A Tryptophan at the Centre: Redesigning a Small Helical Binder One Trial at a Time

The residue to watch on this target is a tryptophan, a broad aromatic side chain that much of the binder gathers around. The target is UPF0248 protein HZB03_02475, from Candidatus Woesearchaeota archaeon. The binder is a 94-residue minibinder. Here are the two chains.

Target: MQPIRELLSKIMWDPNENPELYSIFYLDRIKNKLAEVTFEDIISISENFMLITHDDEQVDIPLHRVREVRCEGKLIWQRPKSEMD

Starting binder: SNLSLRELKRKMRKNMRRQFNRLLKLVKDPEERRRYLRFMERNTEEMFEMGERLEKMGVSIDSIQEIFVAFMSLMMEVVAEEIRRRERRRRRRQ

The two are predicted to dock like this:
Amino acid sequence: MQPIRELLSKIMWDPNENPELYSIFYLDRIKNKLAEVTFEDIISISENFMLITHDDEQVDIPLHRVREVRCEGKLIWQRPKSEMD
Amino acid sequence: SNLSLRELKRKMRKNMRRQFNRLLKLVKDPEERRRYLRFMERNTEEMFEMGERLEKMGVSIDSIQEIFVAFMSLMMEVVAEEIRRRERRRRRRQ
């Protein structure tokens, strides 16, 4: 499984990718469930975080909280259970 | 890859414009926004010149594409952090 930072950077910048087809699901620690973000709301991706717009605010989401990436609804990346600790 | 270097550069410029606009919405001052844009555009052109040199050395288009992706990701990270650092300073003065 490809590292999540490399996957998200590829989707964002690779000319053969269409970011509009993708959704990213991360663990929302306050609600204790998955939240969805799309590339329209991602400002930048760093080594350990993605910077997103949420409710007109900038929020850093740790990349280790990302659990799934889907393309047109189909699961294409999933965090292994061993890495969720 | 089926892409030529020229086609790769053209597609990267399209992605660049979209992503730069999103980032620059964080910058309130129009003069600062123009300075960040010029900086990012200059660095992008230097990246393209590096790509041309790599192609002449026999580096594959697929490898050049991967290098471009890494370069843009790093540049955006650095610029975003600088923008956020300056905006934090501005808020403290108010």

The tryptophan is Trp13 of the target. In the starting model, the binder's Met12, Asn15, Met16, Val69, Met72 and Met76 all lie against it, drawn from helices 1 and 3. Next to it, the binder's Leu8 and Lys11 rest on the target's Pro15. Further along, the binder's Leu23 meets the target's Ile43, and its Arg84 forms a salt bridge with the target's Asp60. No one has measured any of this: structures and binding outcomes alike are computed predictions. Each trial is compared with the running best, which changes only when a trial beats it.

The first trial pairs Asn15Leu in helix 1 with Ser73Gln in helix 3. Against the running best, the pair is predicted to leave the binder a poorer binder, so the start stands. Leu15 still touches the target's Trp13, as Asn15 did. Gln73 keeps the hydrogen bond to the target's Ser9 and adds contacts with Ile45, including one to its backbone. More contacts, then, but no predicted gain, and the contacts don't say why.

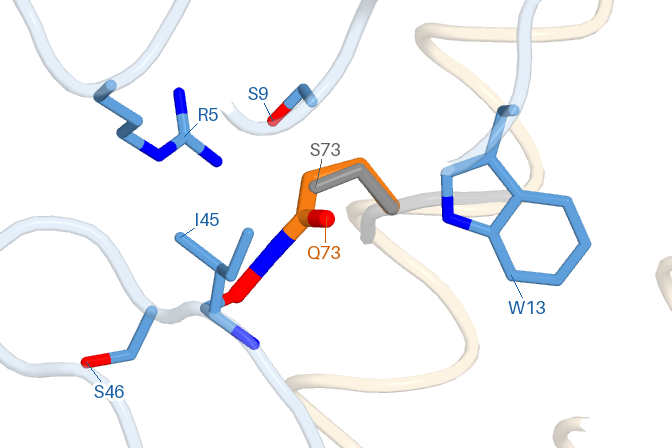
Close-up of Ser73Gln, with the old side chain in gray, the new one in orange and target residues including Ser9, Trp13 and Ile45 in blue. Dashes in these pictures mark polar contacts in a single prediction; the description keeps to bonds found in a majority of the models.

The next trial joins Leu23His in helix 1 to Met72Phe in helix 3. Following these mutations, the binder is predicted to bind the target far more weakly, and they are dropped. Leu23 had been sitting on the target's Ile43, and Met72 on its Trp13; now the model can't settle on a way to dock the two chains. Perhaps polar histidine is a poor partner for greasy Ile43, but the trial doesn't separate the two mutations.

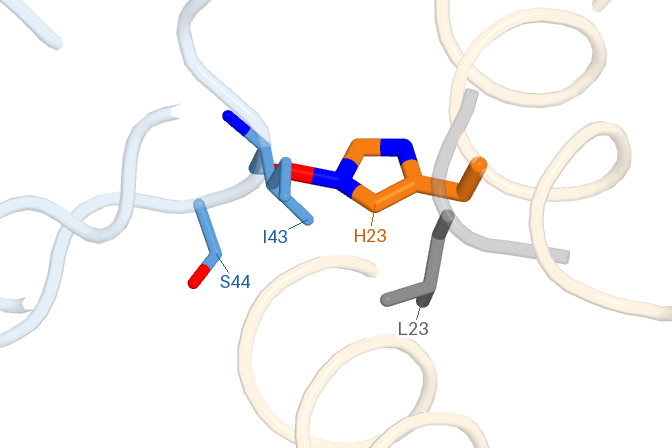
Close-up of Leu23His beside the target's Ile43 and Ser44.

Now Asn15Thr, in helix 1, goes in with Arg84Gln, in helix 3. With both, the binder is predicted to grip the target better, and this becomes the running best. Thr15 stays against the target's Trp13. Gln84 still lies on Leu51 and swaps the salt bridge with Asp60 for a hydrogen bond. Elsewhere, the binder's Gln19 gains hydrogen bonds to the backbone of the target's Ile42 and Ile43. Which change matters most, the contacts leave open.

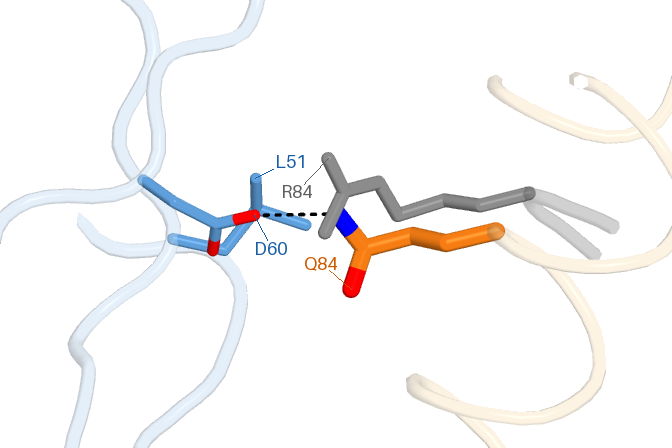
Close-up of Arg84Gln with the target's Leu51 and Asp60.

Leu3Met is tried alone, in the loop ahead of helix 1. Here the mutation is predicted to keep binding about steady, and the running best stays. Leu3 rested on the target's Pro15; Met3 only grazes Pro15 and Asn16, and the binder's Met12 lets go of Trp13. Since little changes in the prediction, Leu3's contact is probably a minor one.

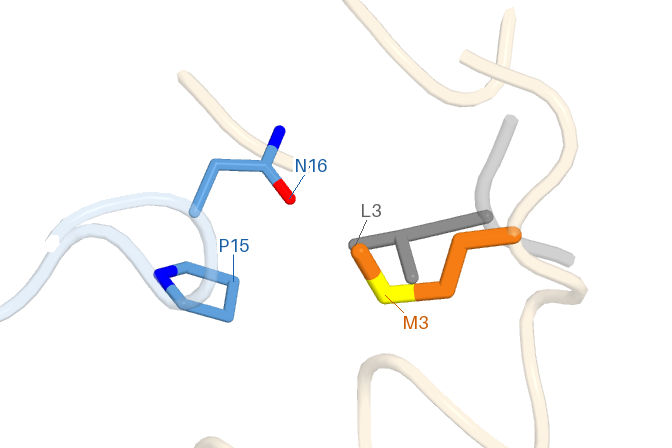
Close-up of Leu3Met near the target's Pro15 and Asn16.

Two helix 3 mutations follow: Glu77Asp and Gln84Tyr. The double change is predicted to hurt binding, and it isn't kept. Glu77 had touched the target's Ser46 and Glu47 and hydrogen-bonded to the Glu47 backbone, despite sitting near that residue's like charge. The shorter Asp77 keeps only Ser46. Tyr84 holds Leu51 and adds Gln58, but gives up the hydrogen bond to Asp60. Gln19's backbone hydrogen bonds go too, so the cause can't be pinned down.

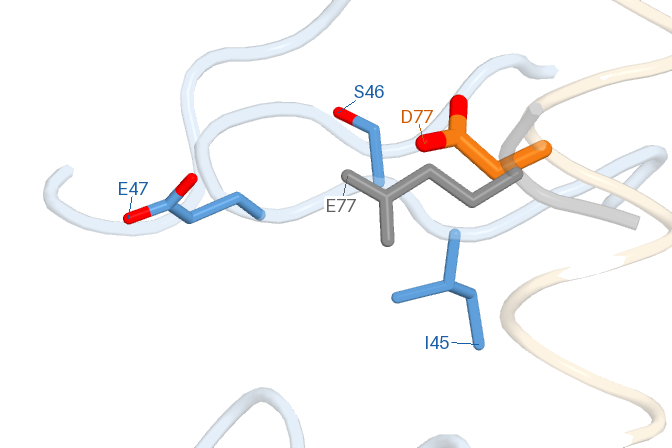
Close-up of Glu77Asp with the target's Ile45, Ser46 and Glu47.

Position 77 comes back as Glu77Ala, this time with Met12Ile in helix 1. Predicted binding, given this pair, stays about level, and the running best is unchanged. Ala77, like Asp77, keeps Ser46 and loses Glu47. Ile12 keeps the target's Pro15 but leaves Trp13. The binder's Arg22 picks up a hydrogen bond to the Ile42 backbone, which may offset some of the loss.

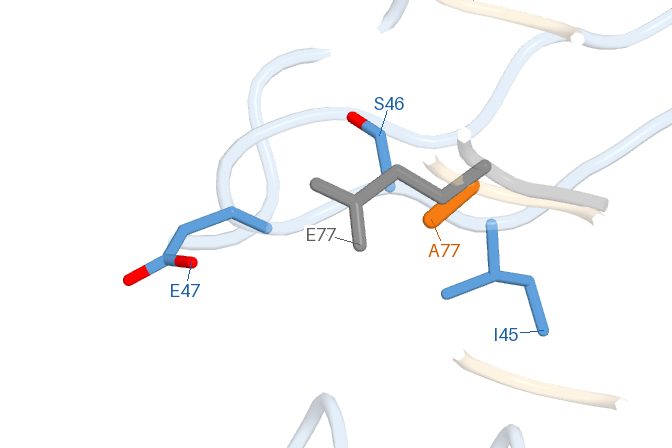
Close-up of Glu77Ala with the target's Ile45, Ser46 and Glu47.

Next come Lys11Ile, in helix 1, and Val69Tyr, in helix 3. Against the running best, they are predicted to leave the binder a far poorer binder, so neither is carried forward. Lys11 had lain on the target's Pro15, and Val69 against Trp13 and Asp14. With both replaced, the model offers no dependable placement. Tyrosine is much larger than valine and may crowd this spot, though Lys11Ile could share the blame.

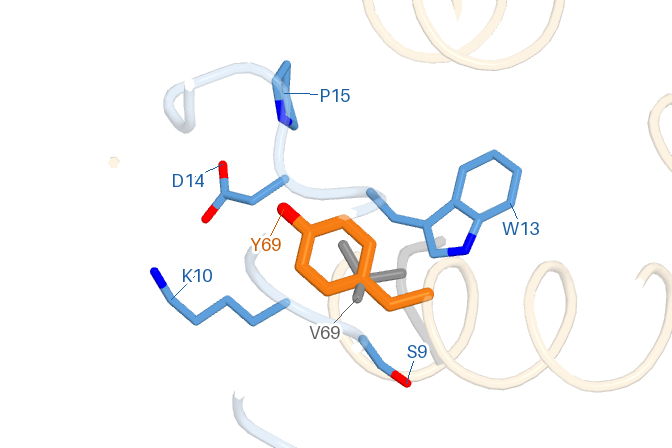
Close-up of Val69Tyr among target residues including Trp13, Asp14 and Pro15.

Position 69 is tested again, with Val69Asp alongside Ala80Gln, also in helix 3. Following this pair, the binder is predicted to bind far more weakly, and the running best holds. Ala80 had only a marginal contact with the target's Ser44. Once more the docked arrangement can't be trusted. Asp69 would put a negative charge where valine met Trp13 and the already negative Asp14, a plausible reason for the drop.

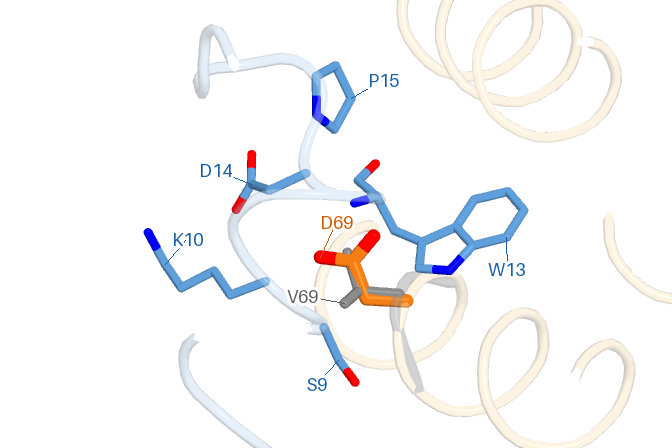
Close-up of Val69Asp, laid onto the earlier design's pose, with target residues including Trp13 and Asp14.

In helix 1, Leu23Ile is combined with Leu26Phe. With these, the binder is predicted to grip the target worse, and they are set aside. Ile23 still touches the target's Ile43. Phe26 moves from Gln58 to Ile43, while the binder's Met12 loses Trp13. The larger aromatic ring at 26 may disturb the neighbouring contacts, but Leu23Ile can't be ruled out.

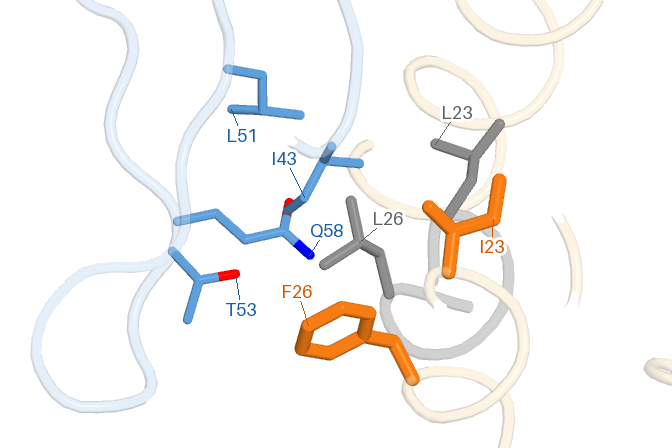
Close-up of Leu26Phe and Leu23Ile with target residues including Ile43 and Gln58.

Still in helix 1, the following trial brings Leu8Met and Leu23Lys. Here the mutations are predicted to lower binding, and the running best remains. Met8 holds the target's Pro15 just as Leu8 did. Lys23 keeps Ile43 and gains a hydrogen bond to the Ile42 backbone, yet Gln19 loses its own bonds to the backbone of Ile42 and Ile43. A charged side chain may suit the area around Ile43 less well than leucine.

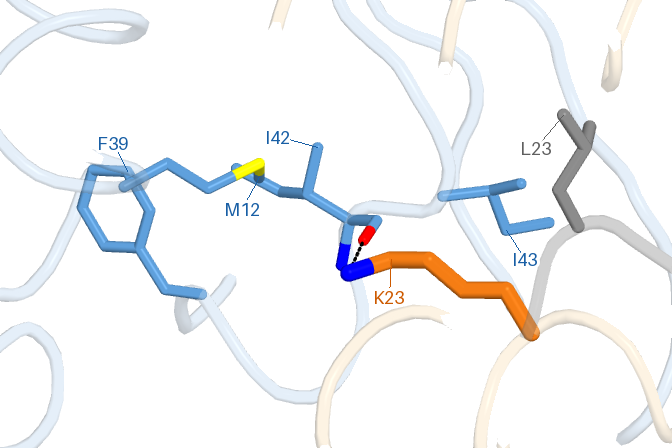
Close-up of Leu23Lys with target residues including Ile42 and Ile43.

Lys11Glu and Gln19Phe, both in helix 1, are next. The combined change is predicted to hurt binding, and it goes no further. Glu11 stays on the target's Pro15 with its charge reversed. Gln19 had touched Met12 and Trp13 and hydrogen-bonded to the backbone of Ile42 and Ile43; Phe19 keeps only Met12. A phenylalanine side chain can't replace those hydrogen bonds, which may explain part of the loss.

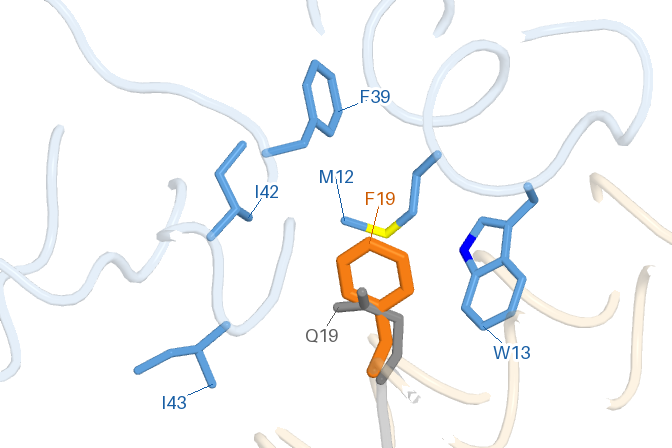
Close-up of Gln19Phe with target residues including Met12, Trp13, Ile42 and Ile43.

Gln84Val is a single mutation in helix 3. Predicted binding, given this change, stays about level, so Gln84 is retained. Val84 gives up the target's Leu51 and the hydrogen bond to Asp60, and touches Gln58 instead. Arg88 and Arg22 of the binder gain backbone hydrogen bonds, to Gln58 and Ile42, which may compensate. On its own, then, the Asp60 bond looks dispensable.

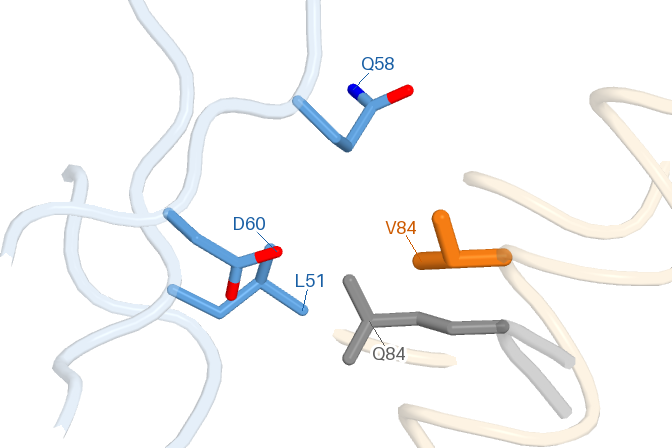
Close-up of Gln84Val with the target's Leu51, Gln58 and Asp60.

Leu26Met in helix 1 now joins Val69Ile in helix 3. Against the running best, they are predicted to leave the binder essentially unchanged, and they aren't adopted. Met26 keeps the target's Gln58 and adds Leu51. Ile69 keeps both Trp13 and Asp14. Isoleucine is close to valine in size and just as nonpolar, which probably explains why position 69 tolerates it here.

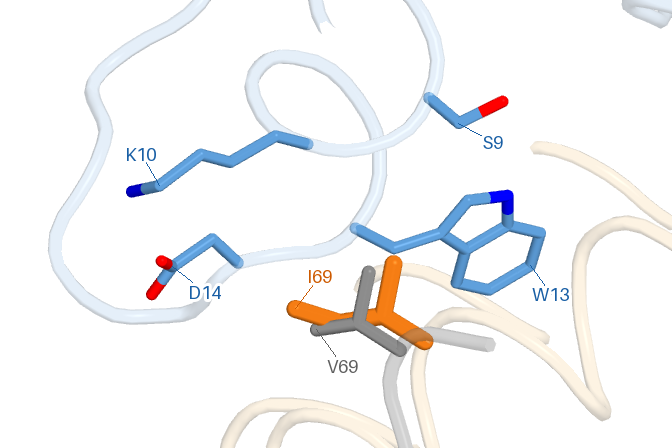
Close-up of Val69Ile with target residues including Trp13 and Asp14.

Leu8Val in helix 1 is paired with Ser73Thr in helix 3. Following these mutations, the binder is predicted to bind more strongly, and it becomes the running best. Val8 still rests on the target's Pro15. Thr73 touches Ser9, though the hydrogen bond that Ser73 made is not seen in this model. Arg22 gains one to the Ile42 backbone. Threonine remains small and polar, which may suit Ser9, but the credit can't be divided between the two mutations.

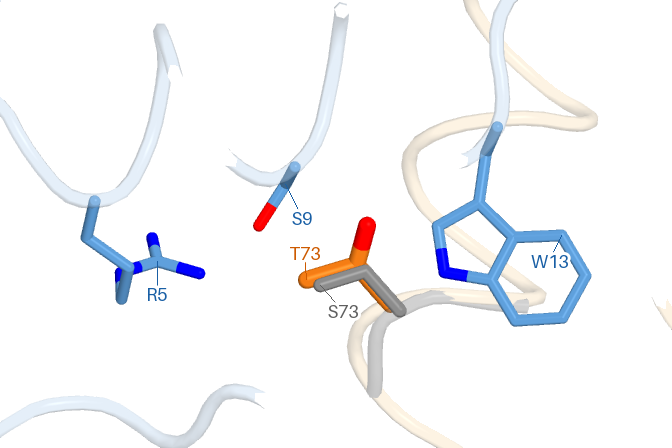
Close-up of Ser73Thr with the target's Arg5, Ser9 and Trp13.

Position 73 changes again, as Thr73Leu, together with Gln84Met. With this pair, the binder is predicted to grip the target far worse, and Thr73 and Gln84 stay. Before, Thr73 touched the target's Ser9 and Gln84 hydrogen-bonded to Asp60; now no reliable docking emerges. Since Gln84Val alone was tolerated, suspicion leans toward nonpolar leucine facing Ser9, without proof.

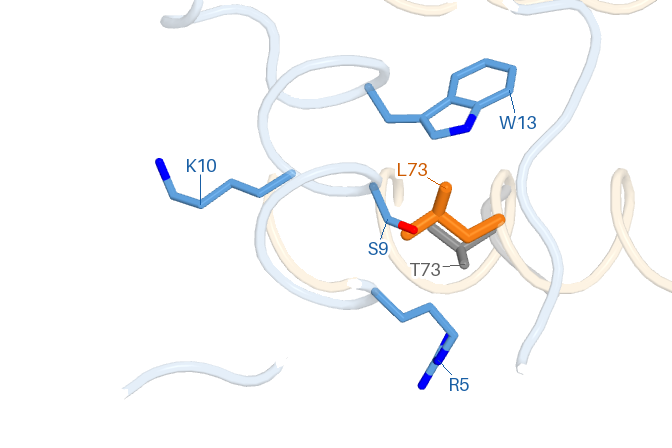
Close-up of Thr73Leu, laid onto the earlier design's pose, with target residues including Ser9 and Trp13.

Arg35Glu moves to helix 2. Here the mutation is predicted to keep binding about steady, and it isn't carried forward. Neither Arg35 nor Glu35 has a lasting contact with the target, so even a reversed charge probably matters little there. A few contacts shift elsewhere: Thr73 gains a hydrogen bond to Ser9, while Met16 loses Trp13.

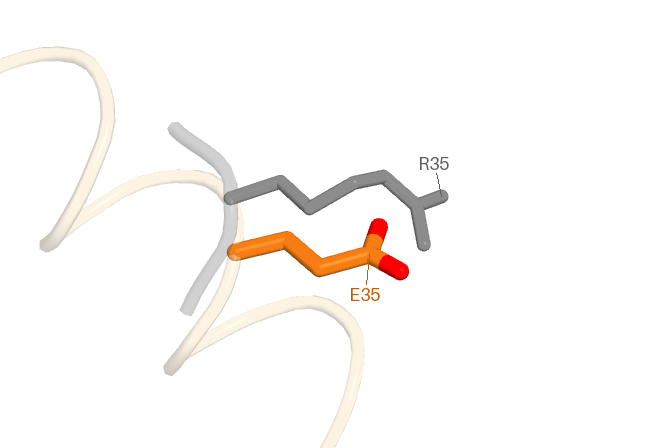
Close-up of Arg35Glu, with no target residue close enough to be drawn.

Helix 3 then takes Met72Val and Glu77Phe together. The double change is predicted to be roughly neutral for binding, and the running best stays. Val72 keeps its place on the target's Trp13. Phe77 keeps Ser46 but loses Glu47, including the backbone hydrogen bond. As with Glu77Ala, losing those contacts brings no clear predicted penalty, though each time a second mutation is present.

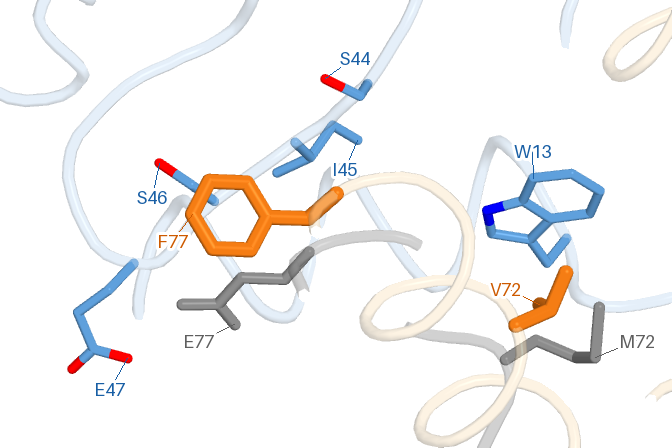
Close-up of Glu77Phe and Met72Val with target residues including Trp13, Ser46 and Glu47.

Thr15Arg is made alone in helix 1. Predicted binding, given this mutation, rises, and the mutation is kept. Thr15 touched only the target's Trp13. Arg15 keeps that contact, adds Pro15 and Pro19, and hydrogen-bonds to the backbone of Ile11, Met12, Asp14 and Glu17. A long, polar side chain can plausibly do here what threonine is too short to do.

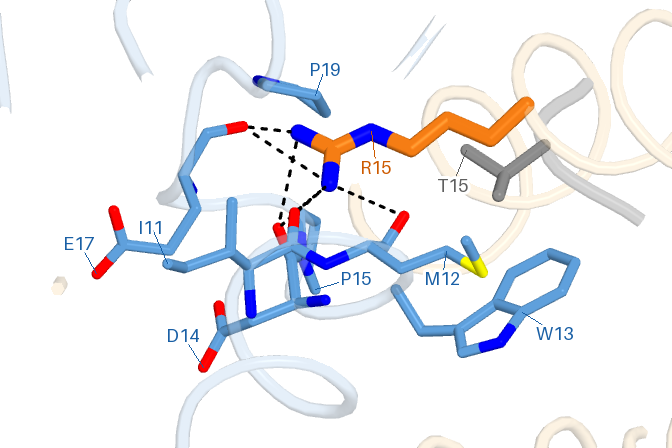
Close-up of Thr15Arg with target residues including Met12, Trp13, Asp14, Glu17 and Pro19.

That last design is the overall best, and it is predicted to bind far better than the start. It differs by four mutations: Leu8Val, Asn15Arg, Ser73Thr and Arg84Gln.

Final binder: SNLSLREVKRKMRKRMRRQFNRLLKLVKDPEERRRYLRFMERNTEEMFEMGERLEKMGVSIDSIQEIFVAFMTLMMEVVAEEIQRRERRRRRRQ

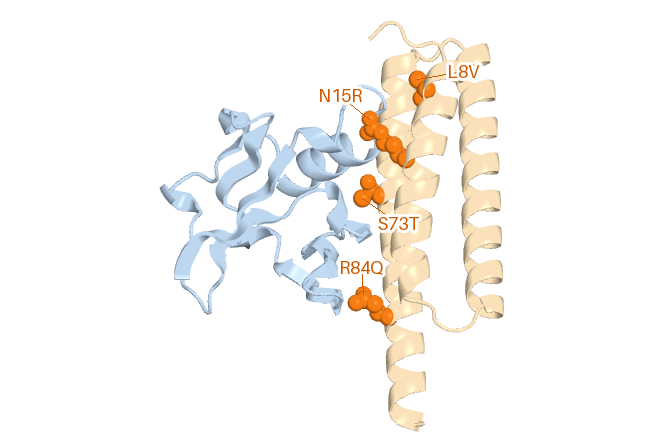
The whole final complex, with the target in pale blue, the binder in pale orange and the side chains that differ from the start as orange spheres.

So what does this target want from a binder? The predictions favor nonpolar side chains around the target's Trp13, supplied by positions 12, 16, 69, 72 and 76. Position 69 favors something compact, valine or isoleucine; tyrosine and aspartate both appear in pairs that fail badly. Position 15, beside the same tryptophan, favors a long arginine that also reaches the surrounding backbone, and this is the clearest lesson, because the last step tests it alone.

At position 73, facing the target's Ser9, a small polar threonine is favored, while glutamine and leucine appear only in losing pairs. Position 8 needs a nonpolar side chain on Pro15, and valine serves. Leucine is the safest choice at 23, against Ile43: histidine, isoleucine and lysine all come in losing pairs. Keep glutamine at 19 for its backbone hydrogen bonds, and lysine at 11, though the evidence for both is tangled with other mutations. Positions 3, 35 and 84 leave more freedom, since single mutations there barely move the prediction. Finally, avoid counting contacts as if each were worth the same: several trials gain some and still come out behind.